Scientist: The target is an ASCH domain-containing protein from Sphingobacterium: MSKTQKTPVLIIKEIFFNQILSGEKIEEYRSLSDHYFKMFFDKNKDGEYEFRQPVDKIVLAVGYHKTRKTAVVELKDIYIVEFQHVIPEGFEKGDECFVLELGKVLERNF

The starting nanobody, numbered sequentially like the target: EVQLVESGGGLVQPGGSLRLSCAASGRTSRILAMAWYRQAPGKGRELVAGIIFRSRTDYADSVKGRFTISRDNAKNTLYLQMNSLRPEDTAVYYCAAAHSFREDILASTESYFNYWGQGTLVTVSS

The predicted pose of the binder on its target:
Amino acid sequence: MSKTQKTPVLIIKEIFFNQILSGEKIEEYRSLSDHYFKMFFDKNKDGEYEFRQPVDKIVLAVGYHKTRKTAVVELKDIYIVEFQHVIPEGFEKGDECFVLELGKVLERNF
Amino acid sequence: EVQLVESGGGLVQPGGSLRLSCAASGRTSRILAMAWYRQAPGKGRELVAGIIFRSRTDYADSVKGRFTISRDNAKNTLYLQMNSLRPEDTAVYYCAAAHSFREDILASTESYFNYWGQGTLVTVSS
């Protein structure tokens, strides 16, 4: 198992950032892209993939500029789903994605 | 921790069908792979079918086309639908789950699975 990992940083549009901070939005979705695969998985000594430990919080950032708004938010759970019926914006039926179940806002830097 | 409990085993005639269930409880959200193993009398355990995440499945050649593995997220339950059963399918069937996965789940050894159920007996006989 890897030792302590840096907190993942997710870029997000301001509207969704605000929804998460208000508690209105409690789930965030990310594609099973190479980027997010590397962000959330480690490869152990036996060549198997497993979720990084510890994975208990994330940083949300509004854009890429130096003085961007950020917040640290509790990550209550992370898992993978395949969309079949209720399909979030930006996804298609049959897509697999990471589901991040969000909790308390731990820090605000804005 | 995760607990796995199999059910649905029994006596069935050749050509018949049976559906095995494996109820998972505890910290199940981090389970990345699940599988069914079987152990016939006097033999070692063999991997029968595996599922990675929610939908990526693979099967041992001996059951391909006859058995279907599936997983129900809402019930945290793994299933094995067994059709066209043969006497050589007689075995104790075990449910297994892991916090990790390999892309070729059929290459997984028993040591990759963190949790095991108690087994359910399937007997295929006239």
């Amino acid at each position: 198992m890897s030792k302590t990992q840096k907190t993942p940083v997710l870029i997000i549009k301001e509207i969704f950032f605000n929804q998460i901070l208000s508690g209105e939005k409690i789930e965030e979705y990310r594609s099973l892209s190479d980027h997010y695969f590397k962000m959330f998985f480690d490869k152990n000594k036996d060549g198997e993939y497993e979720f990084r430990q510890p994975v208990d919080k994330i940083v949300l950032a509004v854009g890429y500029h130096k003085t961007r708004k950020t917040a640290v938010v509790e990550l209550k759970d992370i898992y993978i789903v395949e969309f079949q019926h209720v399909i979030p914006e930006g996804f298609e039926k049959g897509d697999e994605c990471f589901v991040l179940e969000l909790g308390k806002v731990l820090e605000r830097n804005f | 921790e995760v607990q796995l409990v199999e059910s649905g085993g029994g006596l069935v005639q050749p050509g018949g069908s049976l559906r095995l269930s494996c109820a998972a409880s505890g910290r199940t959200s981090r389970i990345l792979a699940m599988a069914w193993y079987r152990q016939a009398p006097g033999k070692g355990r063999e991997l029968v079918a595996g599922i990675i995440f929610r939908s990526r499945t693979d099967y041992a050649d001996s059951v391909k086309g006859r058995f279907t593995i599936s997983r129900d997220n809402a019930k945290n339950t793994l299933y094995l639908q067994m059709n066209s059963l043969r006497p050589e399918d007689t075995a104790v069937y075990y449910c297994a789950a892991a916090h990790s996965f390999r892309e070729d789940i059929l290459a997984s050894t028993e040591s990759y699975f963190n949790y095991w159920g108690q087994g359910t007996l399937v007997t295929v006989s006239s």

Colleague: All structures and outcomes here are computed predictions, not measurements.

Scientist: What does L32W do in the binder's CDR1?

Colleague: It scores below the start. Leucine rests against target F41, E50 and F51, whereas the tryptophan variant cannot be placed reliably. Its double ring may be too bulky for this patch.

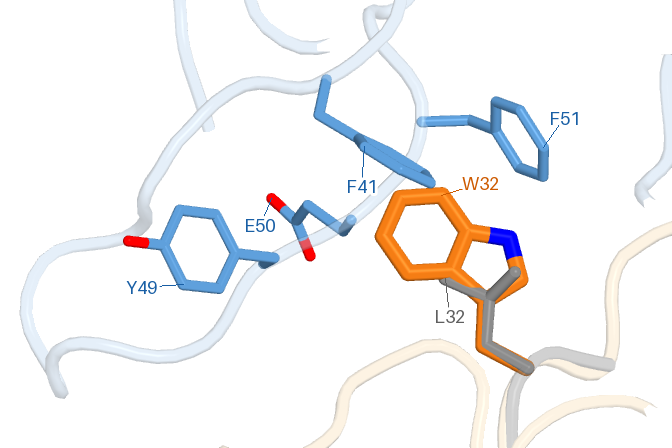
L32W laid onto the earlier pose, with the old side chain gray, the new one orange and target F41, Y49, E50 and F51 blue. Only one of the repeated predictions is pictured each time, with dashes for its possible hydrogen bonds; the text follows the consensus of the predictions, so the two can differ.

Scientist: And S100D, in CDR3?

Colleague: That ranks lower than the start. Serine touches and hydrogen-bonds to target E48. The variant's pose is uncertain, but aspartate would plausibly repel that glutamate.

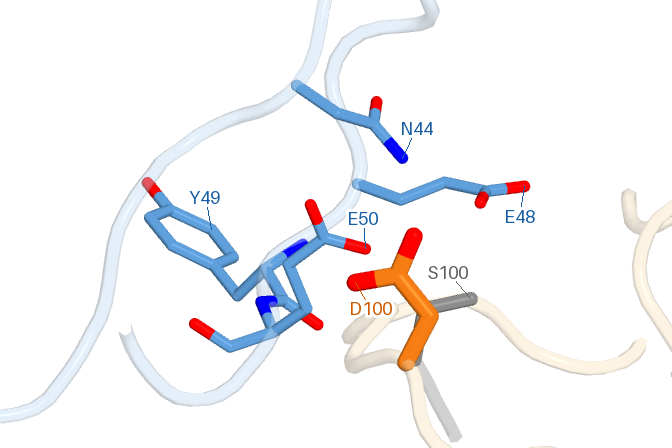
S100D laid onto the earlier pose, with target N44, E48, Y49 and E50.

Scientist: What about L32R?

Colleague: It is predicted to be harmful. No dependable pose emerges, though a charged side chain seems a poor substitute for leucine against the rings of target F41 and F51.

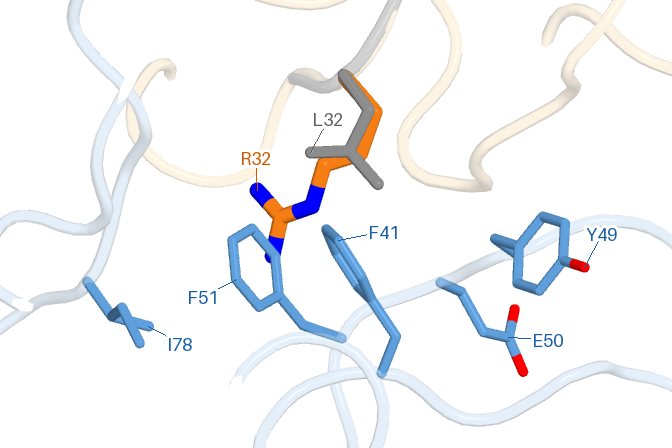
L32R laid onto the earlier pose, near target F41, E50 and F51.

Scientist: How does F53W fare in CDR2?

Colleague: It ranks lower than the start. Phenylalanine lies against target I80. Tryptophan may need more room, but its placement is too uncertain to tell.

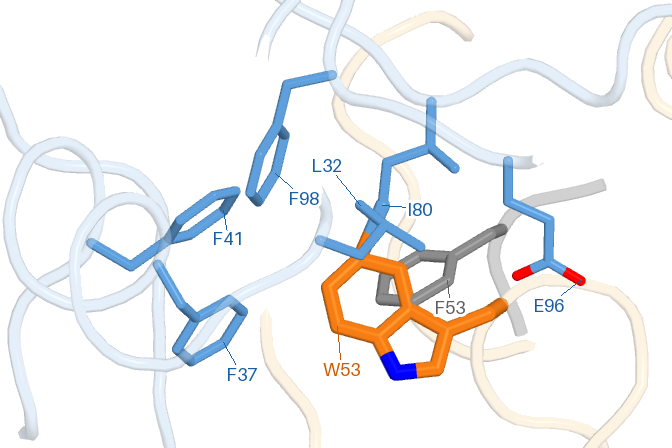
F53W among target L32, F37, F41 and I80.

Scientist: And R30V, in CDR1?

Colleague: The variant scores below the start. Arginine leans on target F51 and forms a salt bridge with target D77. Valine cannot pair with an acid, but without a trustworthy pose the cause stays open.

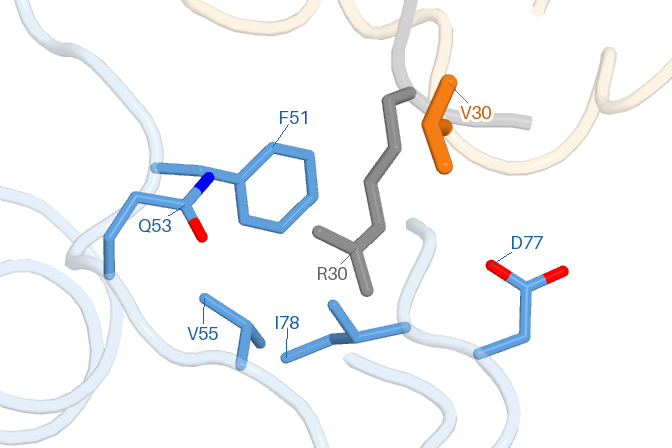
R30V near target F51, D77 and I78.

Scientist: What happens next door, with S29R?

Colleague: It scores far above the start and becomes the running best. Serine hydrogen-bonds to target D77; arginine instead lies against target Y79, hydrogen-bonds to it and forms a salt bridge with target E101. A long, positive side chain appears to suit this strand surface, where acids flank a ring. CDR2 contacts also change: binder F53 gains target F37, binder R54 gains target L32, and binder R56 loses its salt bridge to target E96.

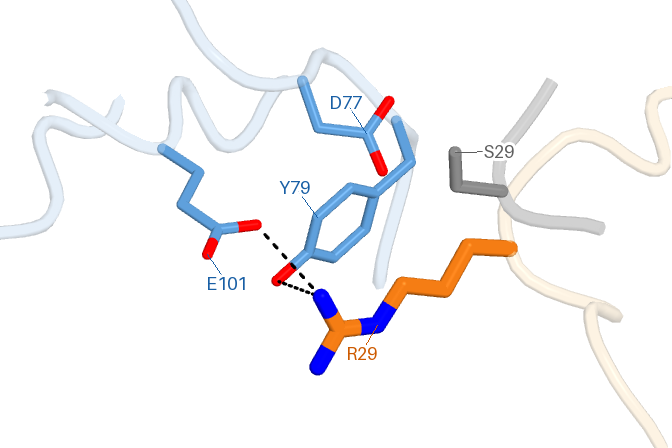
S29R with target D77, Y79 and E101.

Scientist: With that carried forward, what does R54F do in CDR2?

Colleague: It ranks higher, making S29R+R54F the running best. Arginine touches target L32 and hydrogen-bonds to its backbone. Phenylalanine instead lies along the target strand at I80, V81 and E82, keeping the position's backbone hydrogen bond to target E96. The ring probably helps by covering nonpolar surface. Binder S55 also gains hydrogen bonds to target E96 and binder N73 meets target V81, while binder F53 and Y112 lose target F37 and D46, respectively.

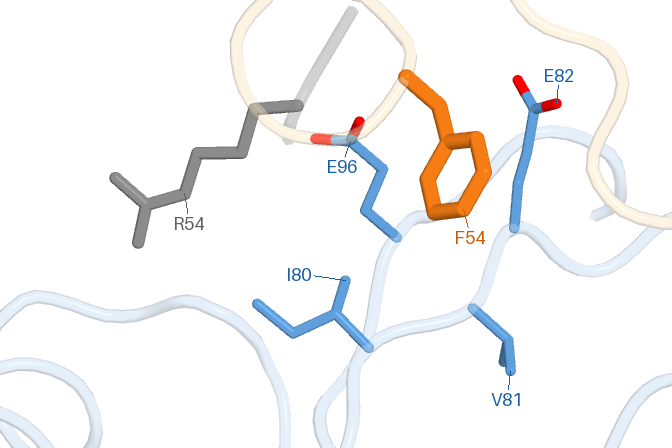
R54F, with the old binder laid onto the new pose, beside target I80, V81, E82 and E96.

Scientist: How about I52H in the same loop?

Colleague: The mutation is predicted to be harmful. Isoleucine only grazes target E96, histidine makes no lasting contact, and binder F53 loses target F41. Isoleucine may matter by supporting the loop's shape.

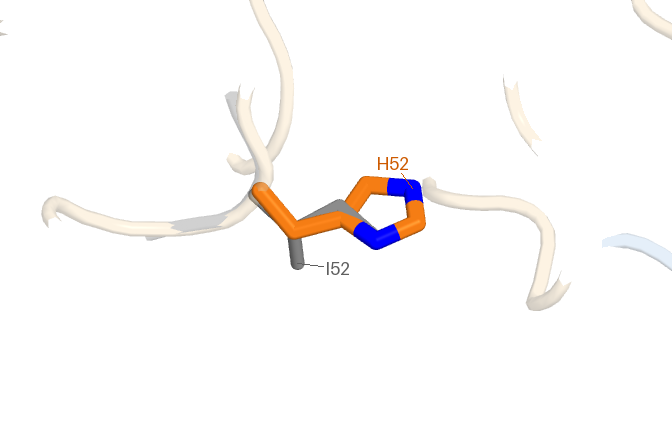
I52H, with no target residue close enough to draw.

Scientist: What does R29Y give?

Colleague: It ranks lower than the running best. Tyrosine still meets target Y79 but loses the salt bridges arginine now makes with target D77 and E101, suggesting that charge matters alongside packing.

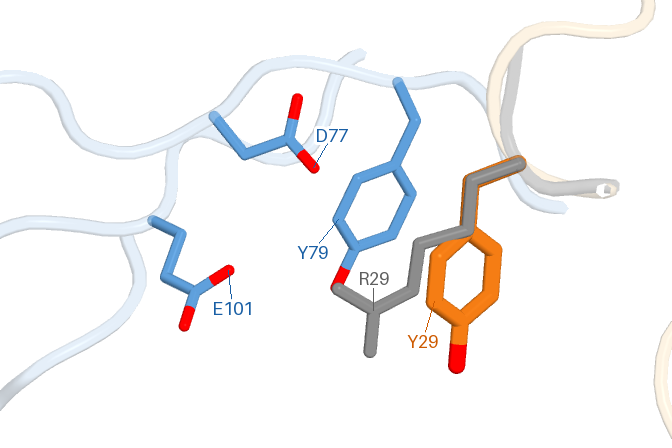
R29Y with target D77, Y79 and E101.

Scientist: And S55V, in CDR2?

Colleague: It scores about level, so serine stays. Valine keeps the backbone hydrogen bond to target E96 and trades the side-chain one for packing against that residue. Binder F53 regains target F37.

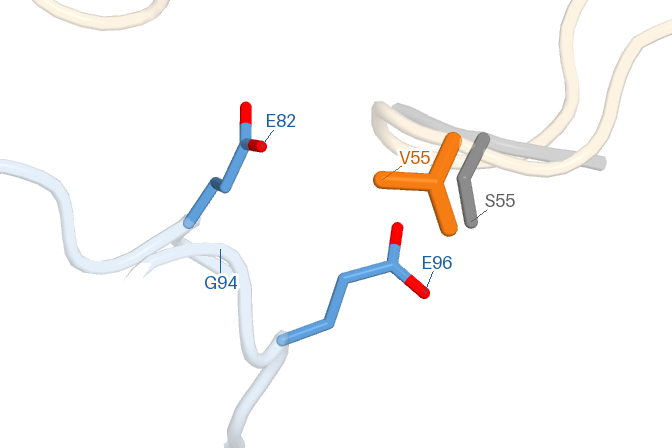
S55V with target E82, G94 and E96.

Scientist: What about S55A?

Colleague: It is predicted to be harmless, but brings no gain and is not kept. Only the backbone hydrogen bond to target E96 remains, so serine's hydroxyl looks dispensable.

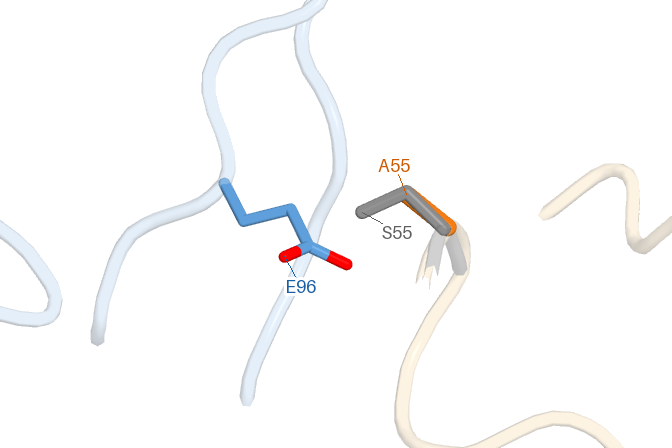
S55A beside target E96.

Scientist: Back in CDR1, how does R30S do?

Colleague: It ranks about the same, and arginine stays. Serine has no stable contact, giving up target F51, the D77 salt bridge and a hydrogen bond to the I78 backbone. The contacts don't explain this tolerance. Valine's earlier penalty might reflect its branched shape, or a background lacking binder R29 and F54.

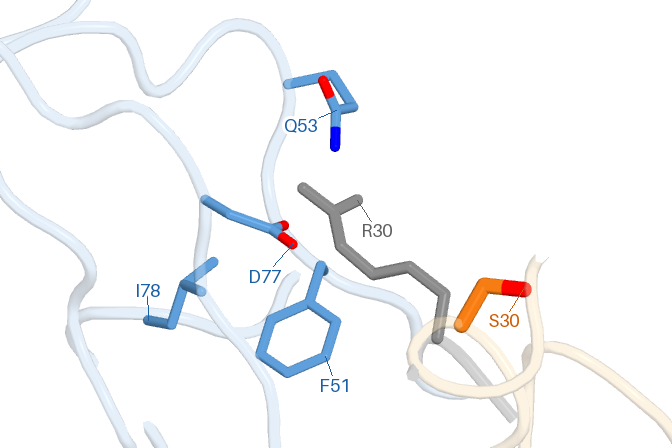
R30S with target F51, Q53, D77 and I78.

Scientist: And I52E?

Colleague: That scores far below the running best. Glutamate loses isoleucine's faint touch on target E96 and finds no steady partner. Binder S55 loses both hydrogen bonds to target E96 and binder N73 leaves target V81, though binder F53 gains target F37. Like histidine, glutamate may unsettle CDR2, and repulsion from target E96 could add to the cost.

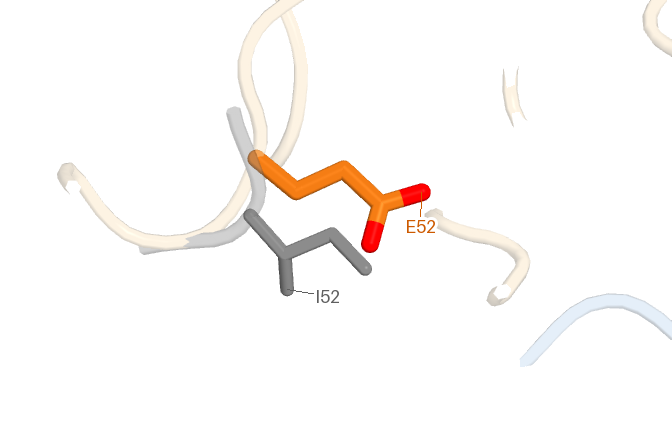
I52E, with no target residue near enough to show.

Scientist: What does F53N do?

Colleague: It ranks lower. In the running best, phenylalanine nestles among target L32, F41, I80 and E96. Asparagine retains only I80, and binder S55 loses its backbone hydrogen bond to target E96. Together with tryptophan's result, this suggests a hydrophobic site sized for phenylalanine.

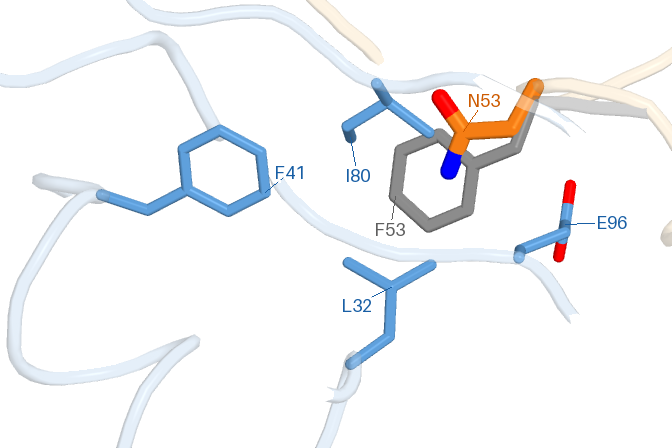
F53N with target L32, F41, I80 and E96.

Scientist: In CDR3, what about F101Y?

Colleague: It scores roughly even and is not kept. Either ring contacts target F37, F41 and Y49, with a backbone-to-backbone hydrogen bond to Y49, so the hydroxyl seems tolerated. Binder F53 swaps target F41 for F37, and binder R102 loses its hydrogen bond to the target D46 backbone.

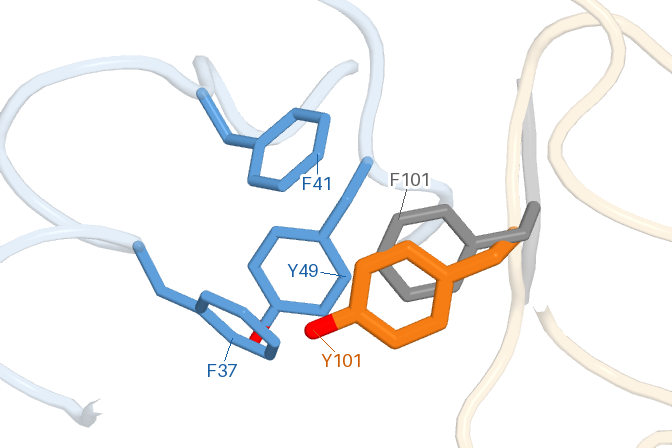
F101Y with target F37, F41 and Y49.

Scientist: And R29K, in CDR1?

Colleague: The swap is predicted to be harmless, leaving the running best unchanged. Lysine keeps target Y79 and the E101 salt bridge, though not the one to D77. A long cation reaching E101 appears sufficient.

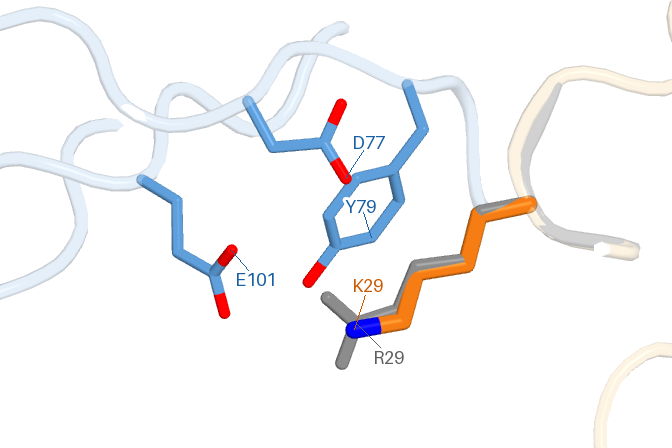
R29K with target D77, Y79 and E101.

Scientist: How does Y112S fare in CDR3?

Colleague: It scores above the running best and is carried forward. Tyrosine rests against target E48, whereas serine hydrogen-bonds to it. A small polar group may suit that carboxylate better than a bulky ring. Binder N73 loses target V81, so that contact seems nonessential.

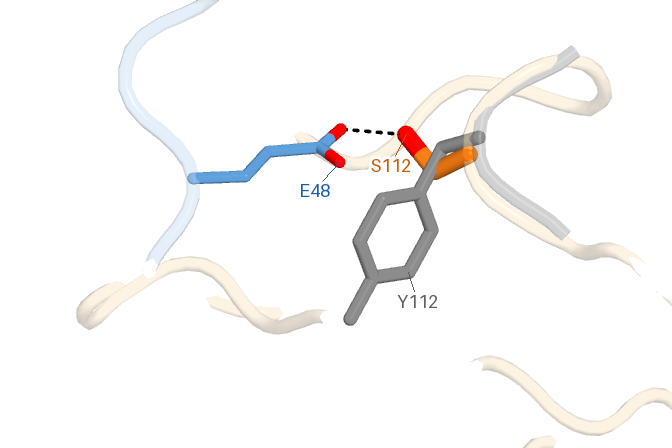
Y112S beside target E48.

Scientist: What about H99Y in that loop?

Colleague: The ranking hardly moves, and histidine stays. Both side chains merely brush target Y49 and E50, consistent with a peripheral position.

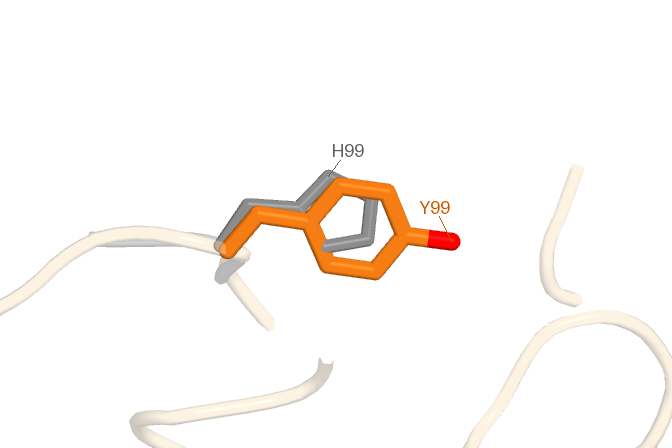
H99Y, with no target residue close enough to draw.

Scientist: Which design ranks highest overall?

Colleague: S29R+R54F+Y112S, which scores far above the start and has a confidently predicted interface: EVQLVESGGGLVQPGGSLRLSCAASGRTRRILAMAWYRQAPGKGRELVAGIIFFSRTDYADSVKGRFTISRDNAKNTLYLQMNSLRPEDTAVYYCAAAHSFREDILASTESSFNYWGQGTLVTVSS

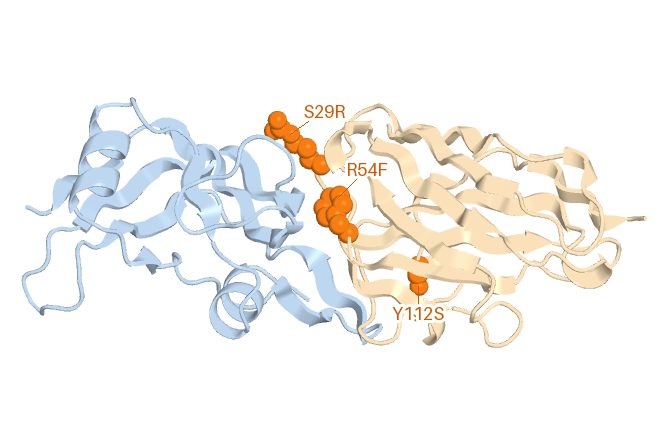
The final complex, with the target pale blue, the binder pale orange and side chains that differ from the start as orange spheres.

Scientist: So what does this target want from a binder?

Colleague: The predictions favor hydrophobic packing bordered by partners for the target's acids. In CDR1, that means arginine or lysine at 29 for target Y79 and E101, and leucine at 32 for target F41 and F51. In CDR2, they favor phenylalanines at 53 and 54 around target I80, backbone hydrogen bonds to target E96, and isoleucine at 52 despite its scant contact. In CDR3, they favor phenylalanine or tyrosine at 101 against target F37, F41 and Y49, with serines at 100 and 112 bonding to target E48. Binder positions 55 and 99 tolerate the mutations tried, and 30 accepts serine with binder R29 and F54 present.

They disfavor acids at binder positions 52 and 100, tryptophan at 32 or 53, polar replacements at 32, 52 or 53, losing the positive charge at 29 and, at least in the starting design, valine at 30.